A helix that carries aliphatic and charged side chains side by side poses a double problem for a binder. Its hydrocarbon must be covered closely enough to exclude water, while any polar group buried along the way needs a new partner. The site studied here, on a DUF2188 domain-containing protein from Alphaproteobacteria, offered such a helical surface, bordered by strands and loops. The binder was a nanobody, numbered sequentially along its chain rather than by an antibody scheme.

Target sequence: MDGSPTKSRYYVVYDDGAWMIQCDGENSEPYMYRNDAFRDAVALAHLDGRNGRLADVIVQSEDDLFRPGWDSTRDSYPPPLVPEH

Starting nanobody: QVQLVESGGGLVQAGGSLRLSCAASGFTGEILAMRWYRQAPGKEREWVAAILVIDDYTYYADSVKGRFTISRDNAKNTVYLQMNSLKPEDTAVYYCNVLEVTRRGLPENYWGQGTQVTVSA

Every structure and outcome below was computed by a prediction model, not measured. Each design was compared with its parent, the best sequence up to that point.

In the starting complex, the nanobody's Leu32 (CDR1), Ile54 (CDR2) and Val101 (CDR3) covered a nonpolar patch formed by the target's Ala43, Leu44 and Leu47. The nanobody's Arg35, Arg45 and Arg104 paired with the target's Asp40, Asp36 and Glu26, respectively. On one flank, Tyr59 of CDR2 rested against the target's Tyr77 and Pro78. On the other, Pro107 of CDR3 lay against the target's Ile21, Ser28 and Leu44, and nearby Asn109 hydrogen-bonded to the target's Tyr31 and Asp40.

The CDR1 design Leu32Ile/Ala33Met outperformed the starting nanobody in silico and became the parent. Ile32 kept the target's Leu44 and Leu47 covered but let go of Ala43. Met33 reached both Ala43 and Tyr77 of the target, where alanine had made no steady contact, and the nanobody's Leu52 met the target's Arg50. More extensive nonpolar packing may explain the gain, though neither mutation could be credited alone.

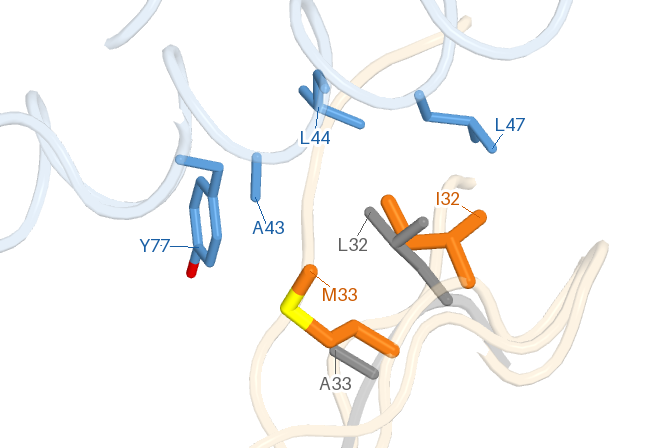
Leu32Ile/Ala33Met beside the target's Ala43, Leu44, Leu47 and Tyr77, with old side chains in gray, new ones in orange and target residues in blue. Only one of the repeated predictions is pictured each time, with dashes for its possible hydrogen bonds; a bond that most other predictions lack is treated as absent in the text.

Arg35Tyr/Tyr59Val, spanning CDR1 and CDR2, ranked lower and was set aside. In the parent, Arg35 formed a salt bridge with the target's Asp40, while Tyr59 hydrogen-bonded to the target's His46 and lay against Tyr77 and Pro78. The variant could not be placed reliably on the target, so its contacts offered no way to divide the loss between the mutations.

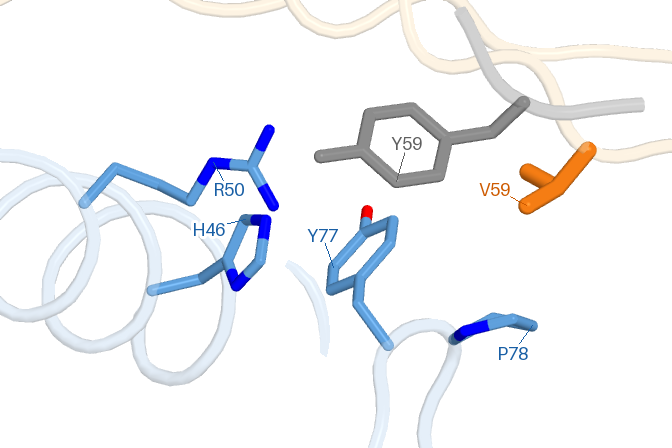
Tyr59Val with the target's His46, Arg50, Tyr77 and Pro78.

Arg35Ser/Gly105Asn was predicted to strengthen binding and was carried forward. Ser35 gave up the salt bridge without finding another partner, and Asn105 in CDR3 only grazed the target's Tyr10, where glycine had brushed Tyr10 and Leu44. The nanobody shifted, bringing its Ile32 onto the target's Ala43, its Met33 onto Asp40, and its framework Glu44 into a hydrogen bond with the target's Tyr33. Contacts with the target's Tyr77, Pro78 and Arg50 were lost in exchange. The benefit perhaps came from this reseating, since neither new side chain explained it.

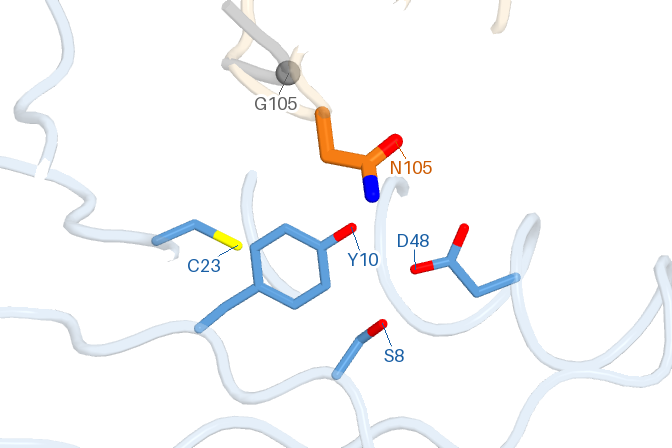
Gly105Asn with the target's Ser8, Tyr10, Cys23 and Asp48.

With Glu30Tyr in CDR1, the design underperformed in silico, and the parent stood. The glutamate had leaned on the target's Leu47, whereas the tyrosine found no lasting partner. The nanobody's Ile32 also came away from the target's Ala43 and Leu44, and its Met33 from Asp40. The ring apparently disturbed how the neighboring residues sat on the helix.

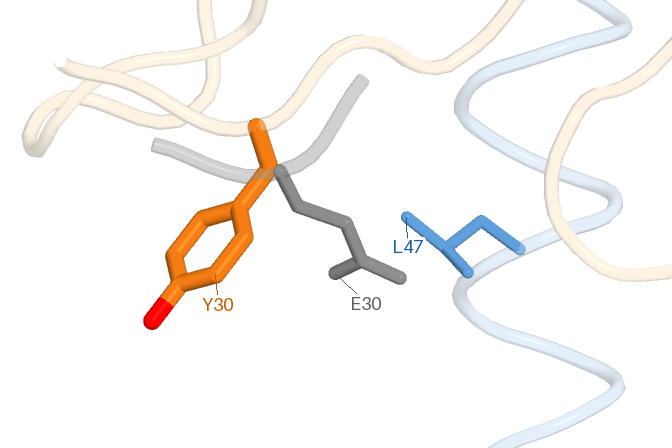
Glu30Tyr near the target's Leu47.

Ile54Glu in CDR2 was predicted to diminish binding sharply and was dropped. Ile54 had rested against the target's Arg50, and the variant yielded no dependable complex. An acid beside an arginine can look attractive, but much of an arginine side chain is hydrocarbon, and the target's Leu47 lay close by. This position probably needed a nonpolar surface more than a countercharge.

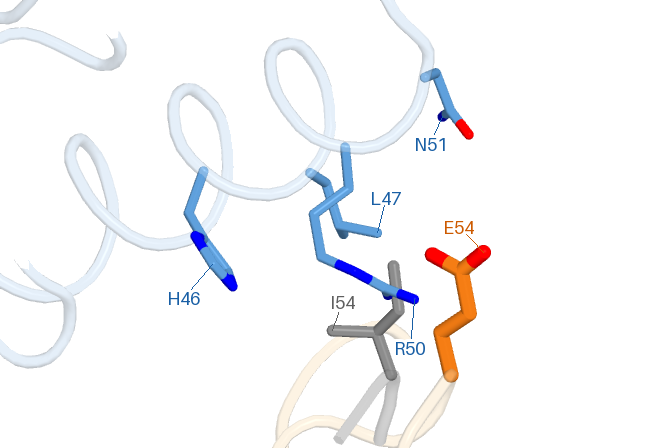
Ile54Glu with the target's His46, Leu47, Arg50 and Asn51.

The CDR2 pair Asp55Leu/Thr58Val ranked below the parent and was not kept. Asp55 had made a hydrogen bond to the target's His46 and a salt bridge to Arg50, which leucine replaced with simple packing against Arg50. Position 58 made no steady contact as either residue. The missing carboxylate was the likelier cause, although an effect of Val58 on the loop could not be excluded.

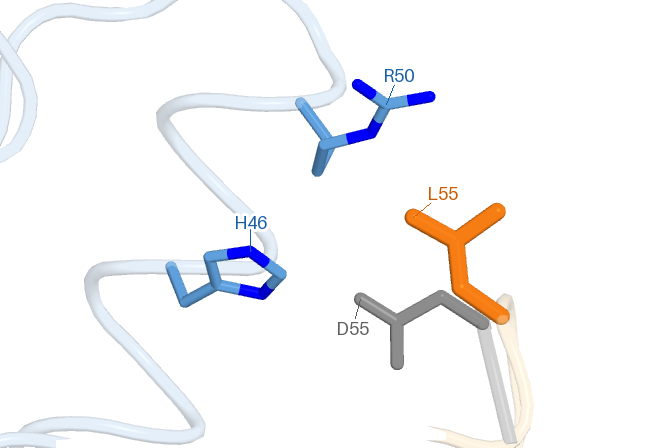
Asp55Leu with the target's His46 and Arg50.

Tyr57Leu, also in CDR2, was predicted to boost binding substantially and supplied the next parent. Tyrosine had touched the target's Tyr77 and Pro78, while leucine touched Tyr77 alone. The nanobody's Leu52 gained contact with the target's Ala43, and its Val101 left Leu44. The smaller side chain may have let CDR2 settle more closely against the helix, a matter of fit more than of added contact.

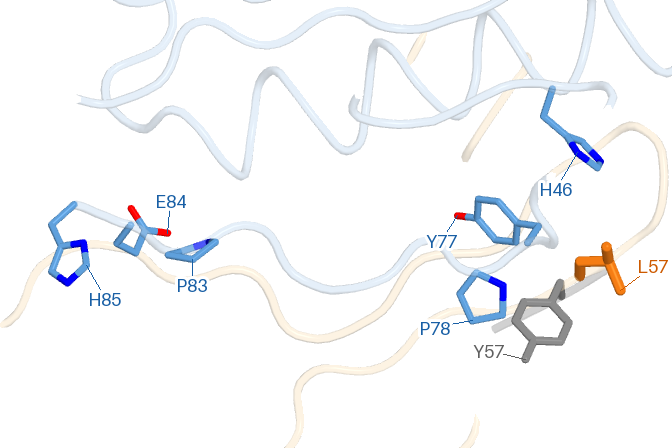
Tyr57Leu with the target's His46, Tyr77, Pro78, Pro83, Glu84 and His85.

Tyr59Phe ranked far lower and was discarded. In this parent, the nanobody's Tyr59 lay among the target's Arg39, Tyr77, Pro78, Pro79 and Leu81 and hydrogen-bonded to the backbone of Pro79. Phenylalanine retained only Tyr77 and Pro78, and the nanobody's Leu52 lost the target's Ala43. Because the two residues differ by just a hydroxyl, that group appeared to be what anchored the ring in this loop.

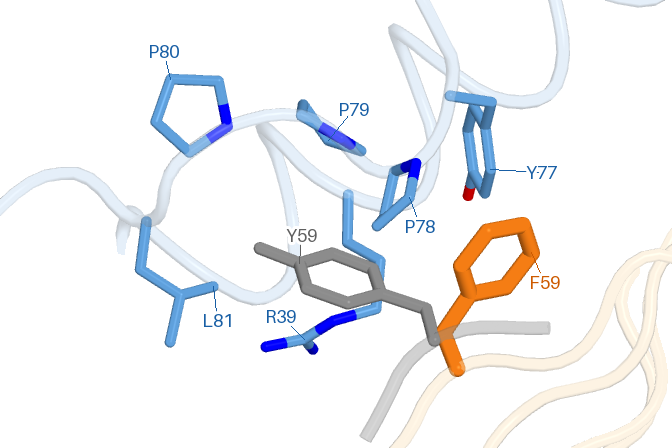
Tyr59Phe with the target's Arg39, Tyr77, Pro78, Pro79, Pro80 and Leu81.

For Leu52Met/Asp55Gly in CDR2, the prediction was much weaker binding, so the parent remained. Leu52 had fitted against the target's Ala43, His46 and Tyr77, and Asp55 had engaged His46 and Arg50. No trustworthy arrangement emerged for the variant. Removing the carboxylate and loosening both a side chain and the backbone could each have contributed.

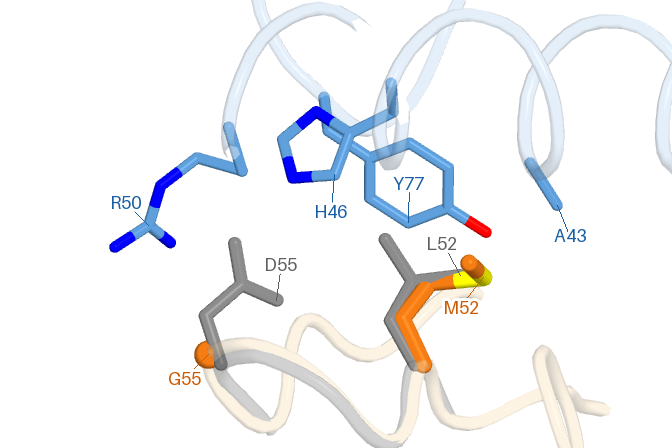
Leu52Met/Asp55Gly, laid onto the earlier design's pose, with the target's Ala43, His46, Arg50 and Tyr77.

Leu57Ile/Tyr59Arg underperformed badly in silico and went no further. Ile57 added the target's Pro78 to its contact with Tyr77. Arg59 preserved the hydrogen bond to the target's Pro79 backbone but lost Arg39, Tyr77 and Leu81. On the helix, the nanobody's Ile32 and Leu52 slipped from Leu44 and Ala43, respectively. Keeping the hydrogen bond was thus insufficient in this pair, perhaps because the surrounding packing deteriorated.

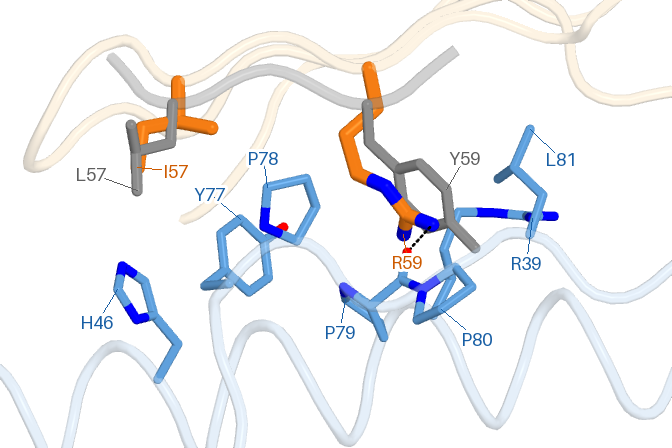
Leu57Ile/Tyr59Arg with the target's Arg39, His46, Tyr77, Pro78, Pro79, Pro80 and Leu81.

Tyr59Ser ranked higher and took over as parent. Serine surrendered the ring's reach to the target's Arg39, Pro79 and Leu81, but stayed against Tyr77 and Pro78 and hydrogen-bonded to Tyr77. In the nanobody framework, Arg45 regained its salt bridge to the target's Asp36, while Glu44 lost its hydrogen bond to the target's Tyr33. Taken with the phenylalanine result, this suggested that a well-placed hydroxyl mattered more here than a large surface.

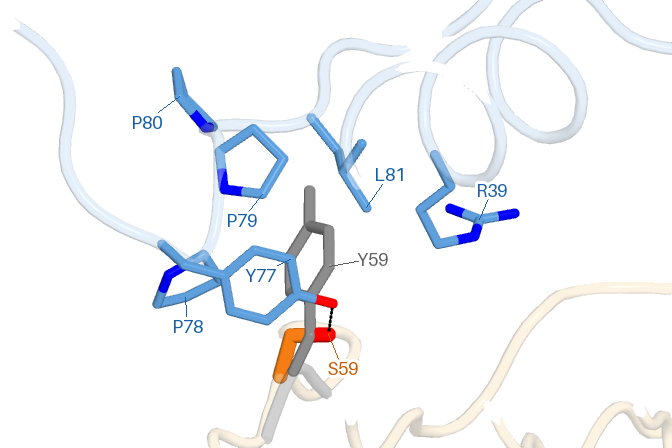
Tyr59Ser with the target's Arg39, Tyr77, Pro78, Pro79, Pro80 and Leu81.

Ile54Pro/Arg104Val, in CDR2 and CDR3, was predicted to weaken binding and was rejected. Proline hardly reached the target's Arg50, where isoleucine had covered both Leu47 and Arg50, and valine abandoned the salt bridge to the target's Glu26. The nanobody's Ser59 also parted from the target's Tyr77, and its Glu108 approached the like-charged Glu29. Proline may have distorted CDR2, but the two mutations were not separated.

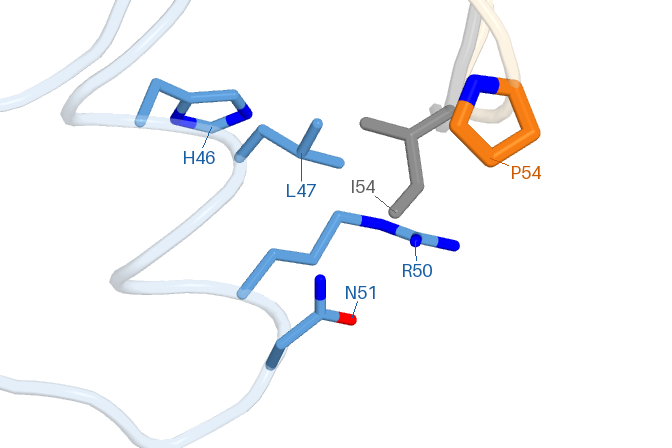
Ile54Pro with the target's His46, Leu47, Arg50 and Asn51.

The CDR3 design Arg104Tyr/Pro107Glu ranked lower, leaving the parent in place. Tyr104 made no steady contact in place of the bridge to the target's Glu26. Glu107 kept proline's contacts with the target's Ser28 and Leu44 and gained a hydrogen bond to Tyr31, but it lost Ile21 and put a carboxylate near Asp40. Repulsion and the cost of desolvating that charge may have outweighed the gains, which included the nanobody's Leu106 reaching the target's Ile21 and Cys23.

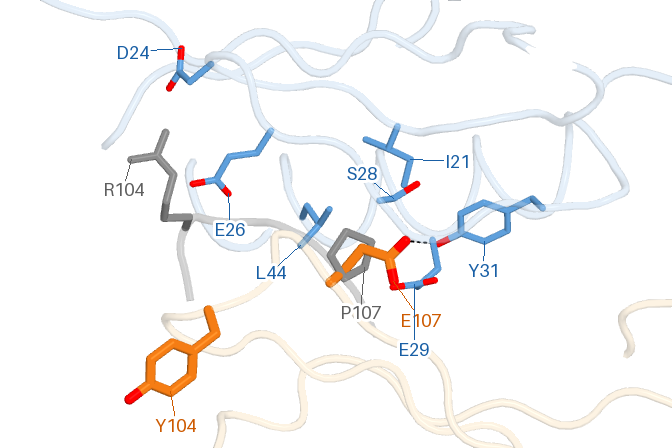
Arg104Tyr/Pro107Glu with the target's Ile21, Asp24, Glu26, Ser28, Glu29, Tyr31 and Leu44.

Ser59Leu underperformed its parent in silico and was not retained. Leucine touched the target's Arg39, Pro78 and Leu81, but neither packed against nor hydrogen-bonded to Tyr77. As with phenylalanine, a purely nonpolar side chain seemed a poor substitute for one bearing a hydroxyl.

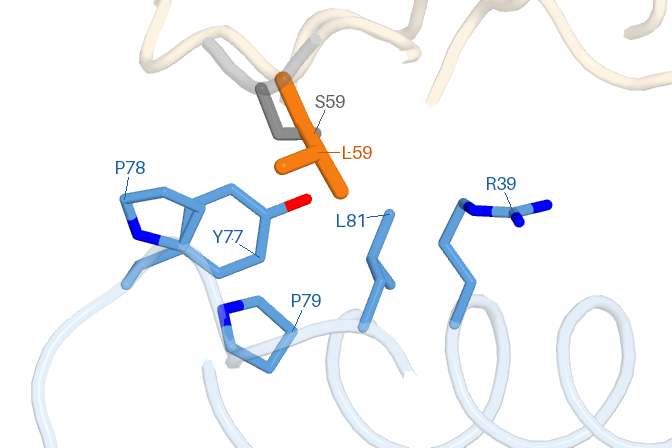
Ser59Leu with the target's Arg39, Tyr77, Pro78, Pro79 and Leu81.

Leu52Tyr/Arg104Ser was predicted to weaken binding greatly and was abandoned. Tyr52 kept leucine's contacts with the target's Ala43, His46 and Tyr77 and added a hydrogen bond to the Leu47 backbone, while Ser104 lost the bridge to Glu26. However, the nanobody's Ile32 and Ile54 both lifted off the target's Leu47, and Ile54 off Arg50 too. The larger ring may have made its own contacts at its neighbors' expense.

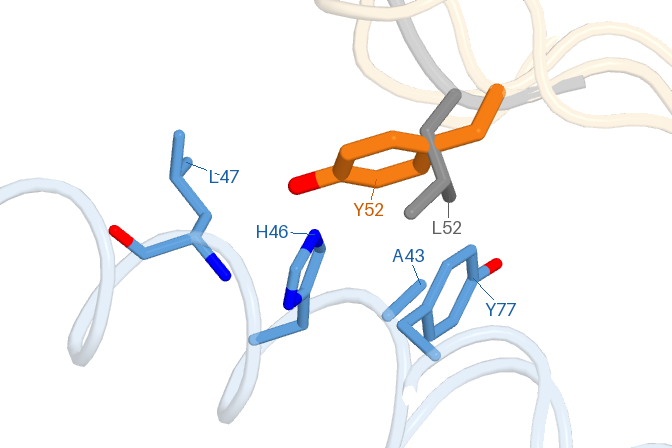
Leu52Tyr with the target's Ala43, His46, Leu47 and Tyr77.

Ser59Tyr/Asn109Ser ranked far below the parent, which was kept. The restored Tyr59 still lay on the target's Tyr77 and Pro78 but hydrogen-bonded to His46 instead of Tyr77. In CDR3, Ser109 held the target's Asp40 but not Tyr31, whereas asparagine had linked both. Packing around CDR1 and the framework was also rearranged. Tyrosine at 59 had already ranked below serine, though by less, so shortening residue 109 probably added a cost of its own.

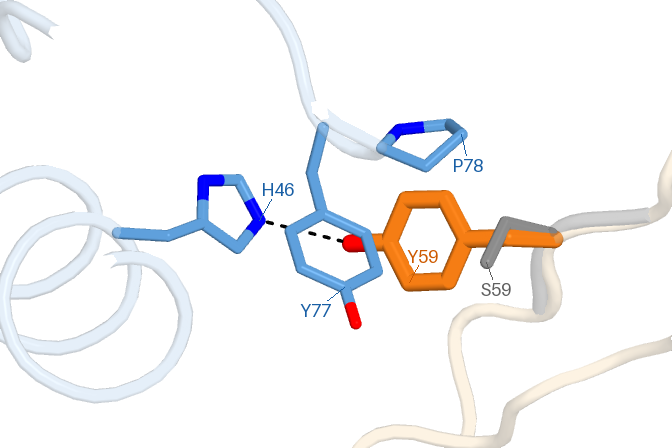
Ser59Tyr, with the old binder laid onto the new pose, beside the target's His46, Tyr77 and Pro78.

Arg104Tyr alone left the ranking essentially unchanged and did not replace the parent. Tyrosine packed against the target's Glu26 instead of pairing with its charge. In the nanobody framework, Arg45 lost its bridge to the target's Asp36 and Glu44 recovered its hydrogen bond to the target's Tyr33. The Glu26 salt bridge therefore looked dispensable, which pointed to Pro107Glu as the main liability in the earlier Arg104Tyr/Pro107Glu design.

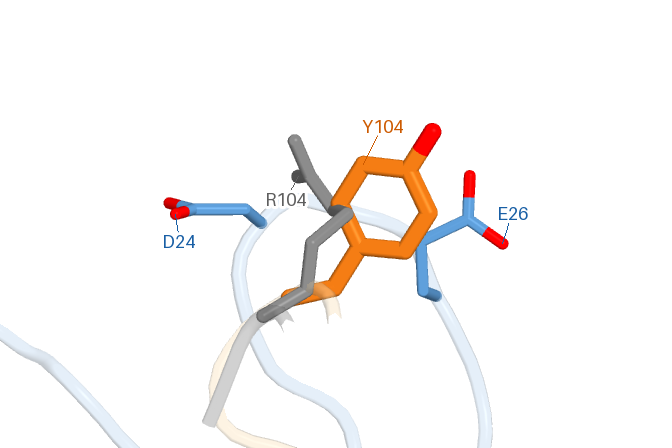
Arg104Tyr with the target's Asp24 and Glu26.

The CDR1 reversion Met33Ala performed on a par with the parent in silico, and methionine stayed. Alanine gave up the contacts with the target's Asp40 and Ala43. The nanobody's Ile32 and Tyr37 left the target's Leu44 and Asp36, respectively, while its Glu44 bonded to the target's Tyr33. The contacts did not explain why these losses cost so little, but methionine was evidently not essential in this background.

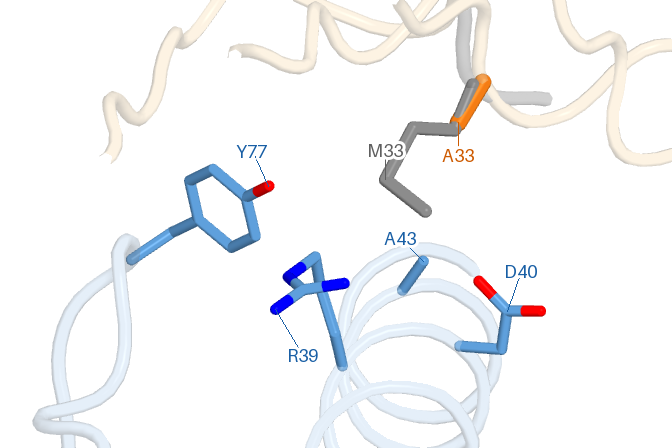
Met33Ala with the target's Arg39, Asp40, Ala43 and Tyr77.

Leu52Phe was predicted to diminish binding markedly and was not adopted. The ring still met the target's Ala43 and His46 but exchanged Tyr77 for Leu47. Farther away, the nanobody's Met33 lost the target's Asp40, and its Tyr37 and Arg45 both lost Asp36, although the Glu44 hydrogen bond returned. This single mutation supported the inference from Tyr52 that an aromatic ring here upset the seating of the rest of the nanobody.

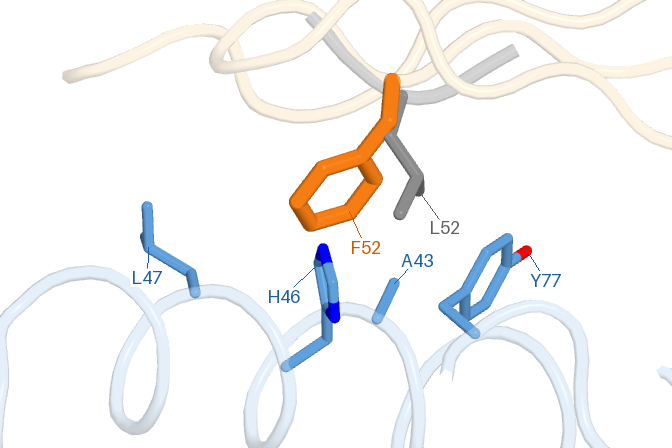
Leu52Phe with the target's Ala43, His46, Leu47 and Tyr77.

The best design overall was the one obtained with Tyr59Ser, carrying Leu32Ile/Ala33Met/Arg35Ser/Tyr57Leu/Tyr59Ser/Gly105Asn. It ranked far higher than the starting nanobody, and its interface was predicted with confidence.

Final nanobody: QVQLVESGGGLVQAGGSLRLSCAASGFTGEIIMMSWYRQAPGKEREWVAAILVIDDLTSYADSVKGRFTISRDNAKNTVYLQMNSLKPEDTAVYYCNVLEVTRRNLPENYWGQGTQVTVSA

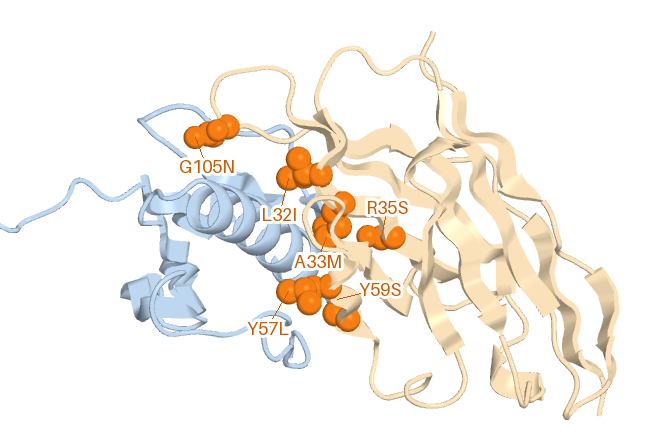
The whole final complex, with the target in pale blue, the nanobody in pale orange and the side chains that differ from the start as orange spheres.

The predictions favored a binder that covered the target's Ala43, Leu44 and Leu47 with aliphatic side chains, here Ile32, Leu52 and Ile54, and met the adjacent His46 and Arg50 with a carboxylate at binder position 55. Against the target's Tyr77 and Pro78 they favored compact residues, with leucine at binder position 57 and the small hydroxyl of serine at 59. In CDR3, mostly on the evidence of paired mutations, they supported keeping Pro107 against the target's Ile21 and Leu44, and Asn109 between its Tyr31 and Asp40. The binder's Met33 and Arg104 each tolerated a replacement, and its Arg35 salt bridge was not required. The changes to avoid, as modelled, were aromatic rings at binder positions 30 and 52, acids at 54 and 107, loss of the acid at 55, and purely nonpolar side chains at 59.